Client: The target is a LysR family transcriptional regulator from Pseudomonadota.

Target sequence: MLDLRRLRYFVALADELHFGRAAQRLHVAQPPLTRQIGLLEAELEFPLFQRTSRTVQLTTAGRRFLPFARAIVDDCVRAEDYARKLARGTAGS

Starting nanobody, numbered sequentially like the target: QVQLQESGGGLVQAGGSLRLSCAASGTTLRYAISGWYRQAPGKEREFVATIISSGITEYADSVKGRFTISRDNAKNTVYLQMNSLKPEDTAVYYCAVERYSRRLGGGFYIYWGQGTQVTVSS

Consultant: All structures and binding effects here come from computation, not measurement.

Client: In the first trial, does the nanobody with p.Tyr31Asn, p.Ile33Val and p.Thr50Leu show enhanced binding?

Consultant: Yes, predicted binding improves, and this becomes the reference. In CDR1, Asn31 keeps tyrosine's contact with target Glu45 but loses Phe46, while Val33 still rests on target Gly38 and Leu39. In CDR2, Leu50 reaches target Arg35, where threonine had no steady partner. Binder Phe47 also gains target Pro31. No single replacement can take the credit.

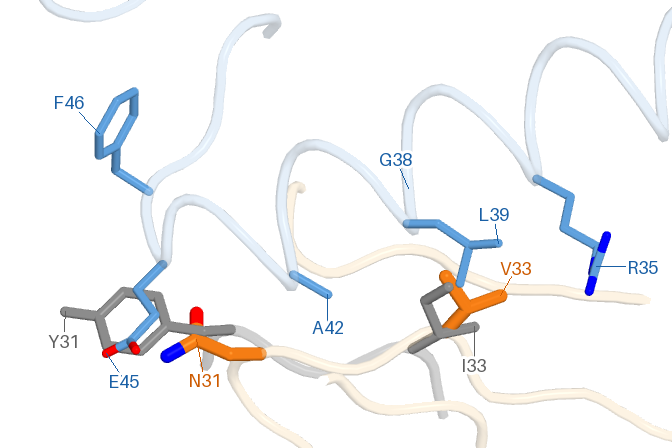
Positions of p.Ile33Val and p.Tyr31Asn near target Gly38, Leu39, Glu45 and Phe46, with old side chains gray, new ones orange and target residues blue. In every panel, a dashed line is a polar contact in that particular model; the description keeps to bonds found in a majority of the models.

Client: Does the p.Ser53Gln variant retain less affinity than the reference?

Consultant: No, predicted affinity is about the same, so the reference stands. Binder Ser53, in CDR2, hydrogen-bonds to target Glu41, whereas glutamine only grazes that area. Binder Ser54 loses its bond to Glu41 too, suggesting that these bonds are dispensable.

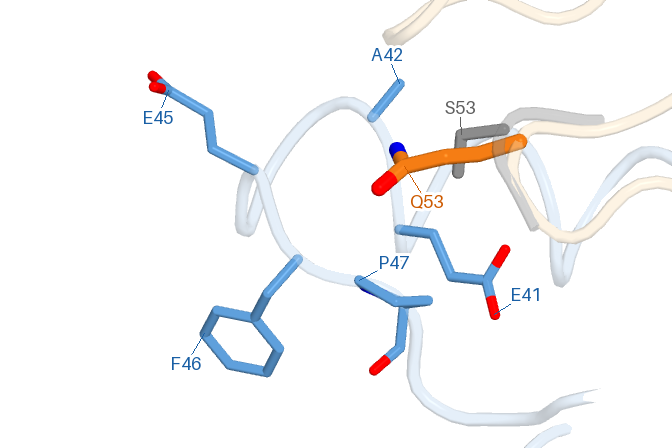
The p.Ser53Gln replacement beside target Glu41, Ala42 and Phe46.

Client: Is binding impaired by p.Ile56Phe?

Consultant: Not at all; it's predicted to be enhanced, and we carry Phe56 forward. Isoleucine at this CDR2 position touches target Phe19 and Arg51. Phenylalanine keeps both and extends to Phe49, Gln50 and Val56 on the target's strands. Its broad ring probably covers this partly hydrophobic patch more completely.

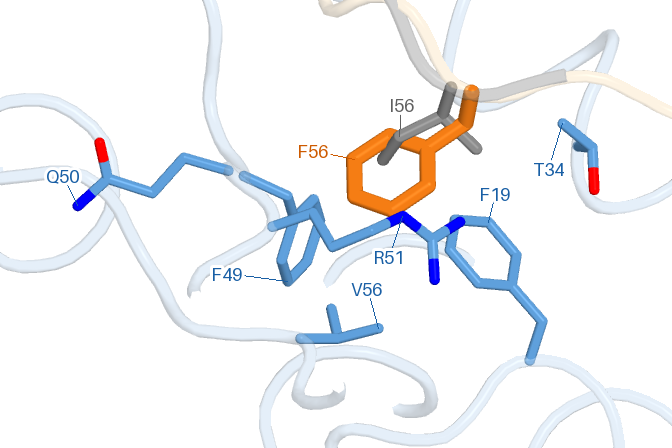
The p.Ile56Phe replacement among target Phe19, Phe49, Gln50, Arg51 and Val56.

Client: Does the p.Glu58His variant hold on more tightly?

Consultant: Seemingly not; its modelled grip loosens greatly, so Glu58 stays. This CDR2 glutamate hydrogen-bonds to target Gln30 and Thr34. Histidine still touches target Pro31 and Thr34 but makes neither bond, perhaps because its ring cannot match the carboxylate's geometry.

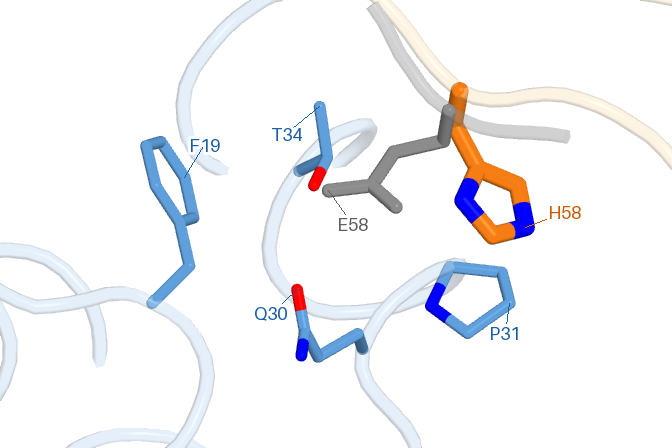
The p.Glu58His replacement near target Gln30, Pro31 and Thr34.

Client: Does p.Tyr59Asn weaken binding?

Consultant: No, predicted binding looks unaffected, and the reference is unchanged. Binder Tyr59 only brushes target Pro31, and asparagine has no lasting contact, so there is apparently little to lose.

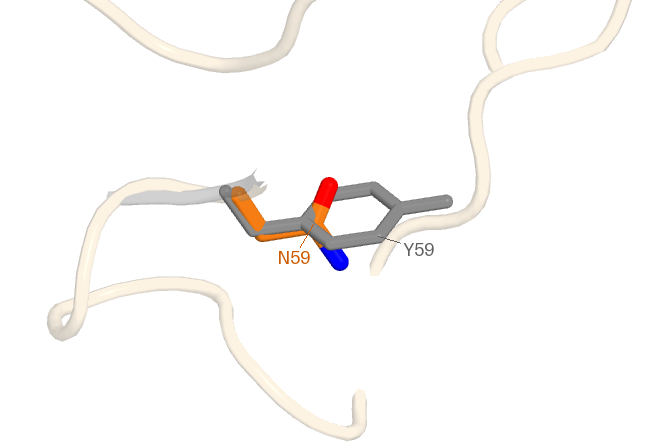
The p.Tyr59Asn replacement, with no target residue close enough to draw.

Client: What is your verdict on p.Ser53Asn: a help, a hindrance, or neither?

Consultant: Neither, really, by prediction, so it isn't adopted. Asparagine gives up serine's hydrogen bond and merely skims target Glu41, Phe46 and Pro47. As with glutamine, an amide seems tolerated without adding anything.

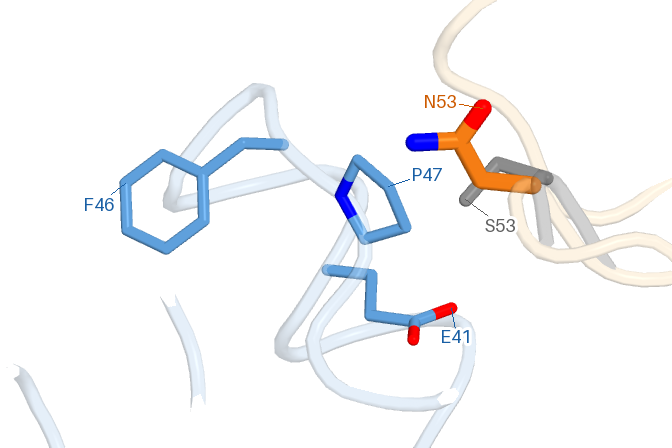
The p.Ser53Asn replacement beside target Glu41, Phe46 and Pro47.

Client: Does combining p.Ser53Gln, p.Phe56Leu and p.Tyr100Ser enhance binding?

Consultant: No, it sharply reduces predicted binding, and we keep the reference. Binder Gln53 lies against target Glu41 and Phe46. In CDR3, Ser100 keeps tyrosine's contact with target Glu43 and bonds to the Ala42 backbone. Binder Leu56, however, loses target Phe49, Gln50 and Val56. That shrunken footprint is a plausible cause, though this trial doesn't isolate it.

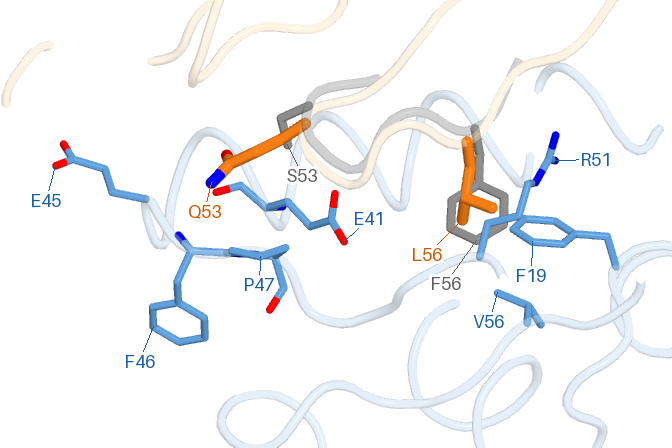
The p.Phe56Leu and p.Ser53Gln replacements near target Phe19, Arg51, Glu41 and Phe46.

Client: Does the p.Tyr100Arg variant retain less affinity?

Consultant: No, its computed affinity is similar, and Tyr100 stays. Arginine rests against target Glu43 as tyrosine does, without forming the salt bridge their charges might suggest. Binder Ser53 loses its bond to target Glu41, again at no evident cost.

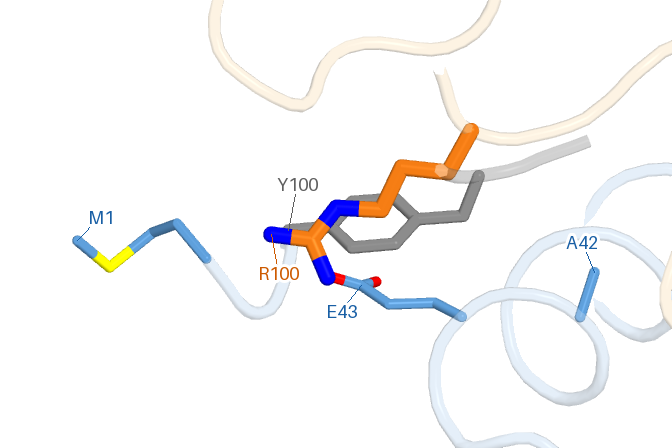
The p.Tyr100Arg replacement near target Met1, Ala42 and Glu43.

Client: Is binding impaired by p.Ser54Thr, p.Phe56Tyr and p.Tyr100Phe together?

Consultant: Yes, predicted binding is impaired, so none is kept. Binder Thr54 trades serine's bond to target Glu41 for contact with Pro47, while binder Phe100 still meets target Glu43. Binder Tyr56 bonds to the backbone of target Gln50 and Arg51 but loses Phe49. New hydrogen bonds need not pay off, since burying a polar group means stripping away its water.

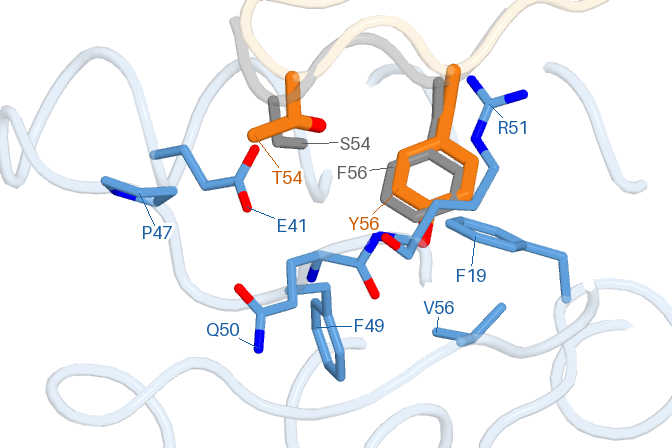
The p.Phe56Tyr and p.Ser54Thr replacements near target Phe19, Gln50, Arg51, Glu41 and Pro47.

Client: With p.Asn31Tyr, p.Leu50Thr and p.Phe56Ala, does the nanobody hold on more tightly?

Consultant: Seemingly not; its predicted grip is far looser, and the reference holds. Binder Tyr31 regains target Phe46, but binder Thr50 lets go of target Arg35, and Ala56 keeps only target Phe19. Both earlier gains are largely undone, which probably explains the drop.

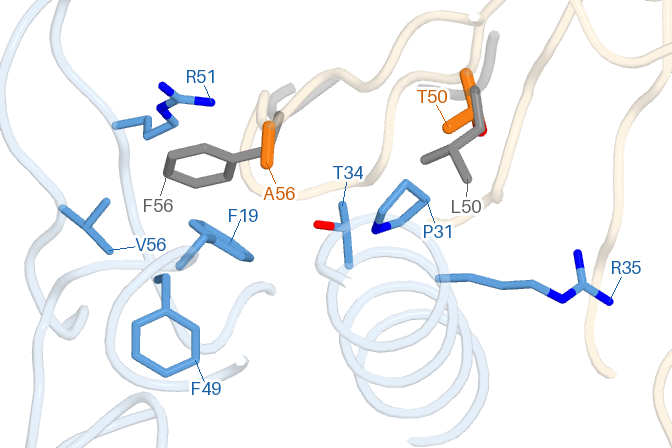
The p.Phe56Ala and p.Leu50Thr replacements near target Phe19, Arg35, Phe49 and Val56.

Client: Do p.Asn31Tyr, p.Val33Glu and p.Ser54Ile together weaken binding?

Consultant: Yes, greatly, by prediction, and they are dropped. The variant cannot be placed reliably, so its contacts are unknown. In the reference, binder Asn31 is peripheral, Ser54 bonds to target Glu41, and Val33 sits against target Gly38 and Leu39. Forcing a charge into that nonpolar contact could be costly, but the cause is uncertain.

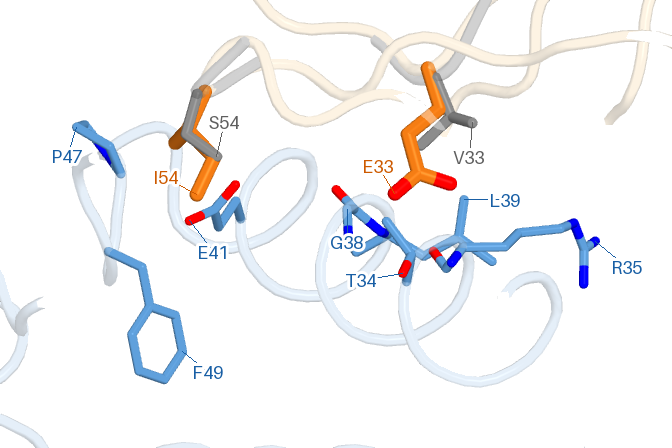
The p.Val33Glu and p.Ser54Ile replacements, laid onto the reference pose, near target Gly38, Leu39 and Glu41.

Client: Is p.Ile52Trp a help, a hindrance, or neither?

Consultant: A major predicted hindrance, so Ile52 remains. This CDR2 isoleucine nestles against target Thr34 and Gly38, where glycine lets the binder come close to the helix. Tryptophan is probably too bulky, though no trustworthy arrangement emerges to confirm that.

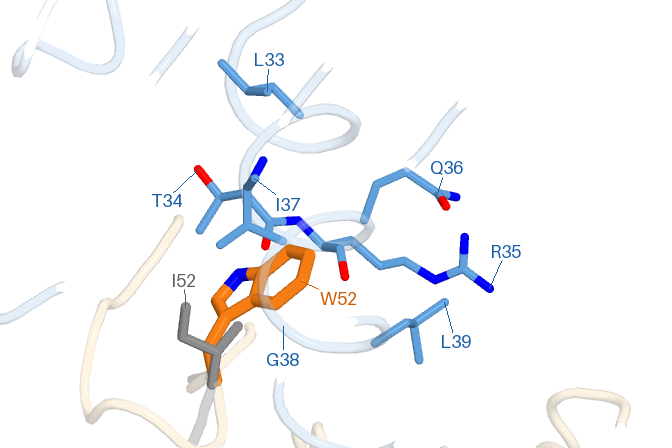
The p.Ile52Trp replacement, laid onto the reference pose, against target Thr34, Ile37 and Gly38.

Client: Does the p.Glu98Gly variant enhance binding?

Consultant: No, predicted binding falls steeply, and we retain Glu98. This CDR3 glutamate forms a salt bridge with target Arg35 and touches Leu39. Glycine has no side chain for either job and may loosen the loop. The variant's placement is unresolved, so that explanation is an inference.

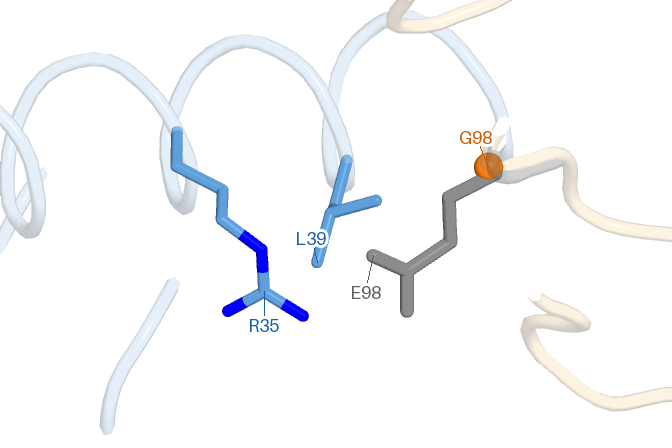
The p.Glu98Gly replacement, laid onto the reference pose, near target Arg35 and Leu39.

Client: Does the p.Ser53Pro variant retain less affinity?

Consultant: No, it is predicted to hold more, and becomes the reference. Proline gives up serine's hydrogen bond but fits against target Gly38, Glu41 and Ala42, while binder Ser54 gains a backbone bond to Glu41. The compact ring may both fill space and steady CDR2 in ways the amides do not.

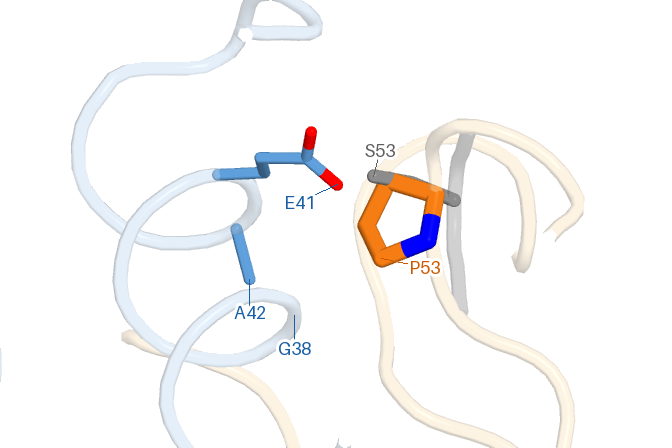
The p.Ser53Pro replacement against target Gly38, Glu41 and Ala42.

Client: Is binding impaired by p.Phe56Tyr, p.Glu58Asp and p.Gly105Arg together?

Consultant: Yes, severely in the prediction, so the reference stays. Binder Tyr56 loses target Phe49, Gln50 and Val56. The shorter Asp58 keeps the hydrogen bond to target Thr34 but not to Gln30. CDR3 position 105 has no stable target contact either way. Both CDR2 losses could contribute.

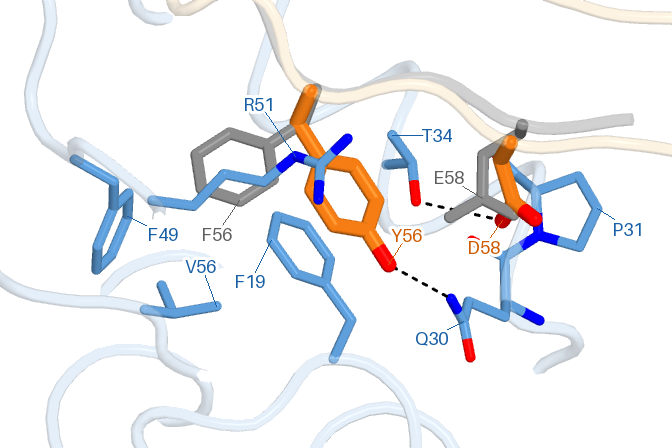
The p.Phe56Tyr and p.Glu58Asp replacements near target Phe19, Arg51, Gln30 and Thr34.

Client: Does a variant with p.Phe56Leu, p.Tyr100Phe and p.Phe108Ile hold on more tightly?

Consultant: Seemingly not; its modelled grip loosens, and it is set aside. Binder Leu56 again reaches only target Phe19 and Arg51. Phe100 lacks the bond that Tyr100 makes to the target's Met1 backbone in this reference. In CDR3, Ile108 keeps target Leu39 but loses Arg6 and Glu43. Each gives something up, so the blame can't be apportioned.

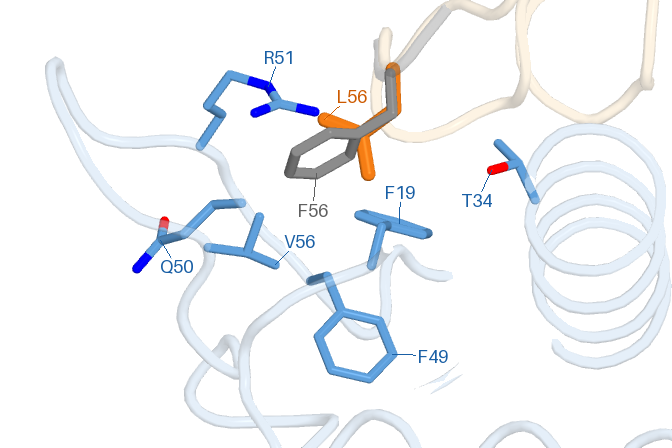
The p.Phe56Leu replacement near target Phe19, Phe49, Arg51 and Val56.

Client: Which design is best overall?

Consultant: The one carrying p.Tyr31Asn, p.Ile33Val, p.Thr50Leu, p.Ser53Pro and p.Ile56Phe. It is predicted to bind far better than the start, with a confidently modelled interface.

Its sequence: QVQLQESGGGLVQAGGSLRLSCAASGTTLRNAVSGWYRQAPGKEREFVALIIPSGFTEYADSVKGRFTISRDNAKNTVYLQMNSLKPEDTAVYYCAVERYSRRLGGGFYIYWGQGTQVTVSS

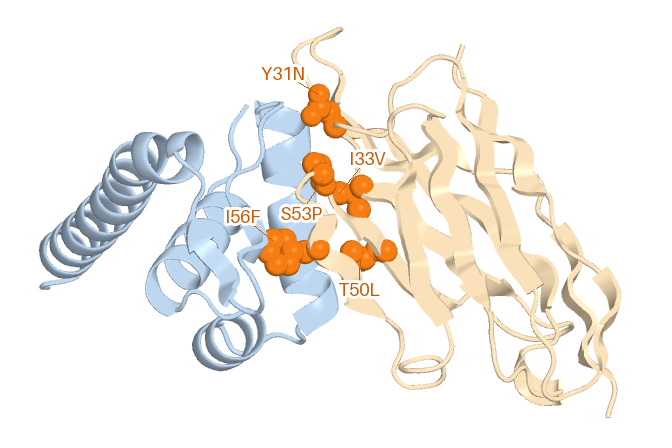
The whole final complex, with the target pale blue, the binder pale orange and side chains that differ from the start as orange spheres.

Client: What does this target want from a binder?

Consultant: The predictions favor compact, nonpolar side chains against the target helix around Gly38: binder Val33, Ile52 and Pro53, with Leu50 beside target Arg35. They favor phenylalanine at binder position 56, spanning target Phe19 and the neighbouring strands. They also favor binder Glu58, bonding to target Gln30 and Thr34, and Glu98, pairing with target Arg35. Binder Arg102 pairs with target Glu45 and Phe108 covers target Leu39, though neither is tested alone. Binder positions 59 and 100 tolerate some change.

The predictions argue against tryptophan at binder position 52, histidine at 58 and glycine at 98. Less certainly, since these appear only in combinations, they discourage a charge at 33 and smaller or more polar side chains at 56.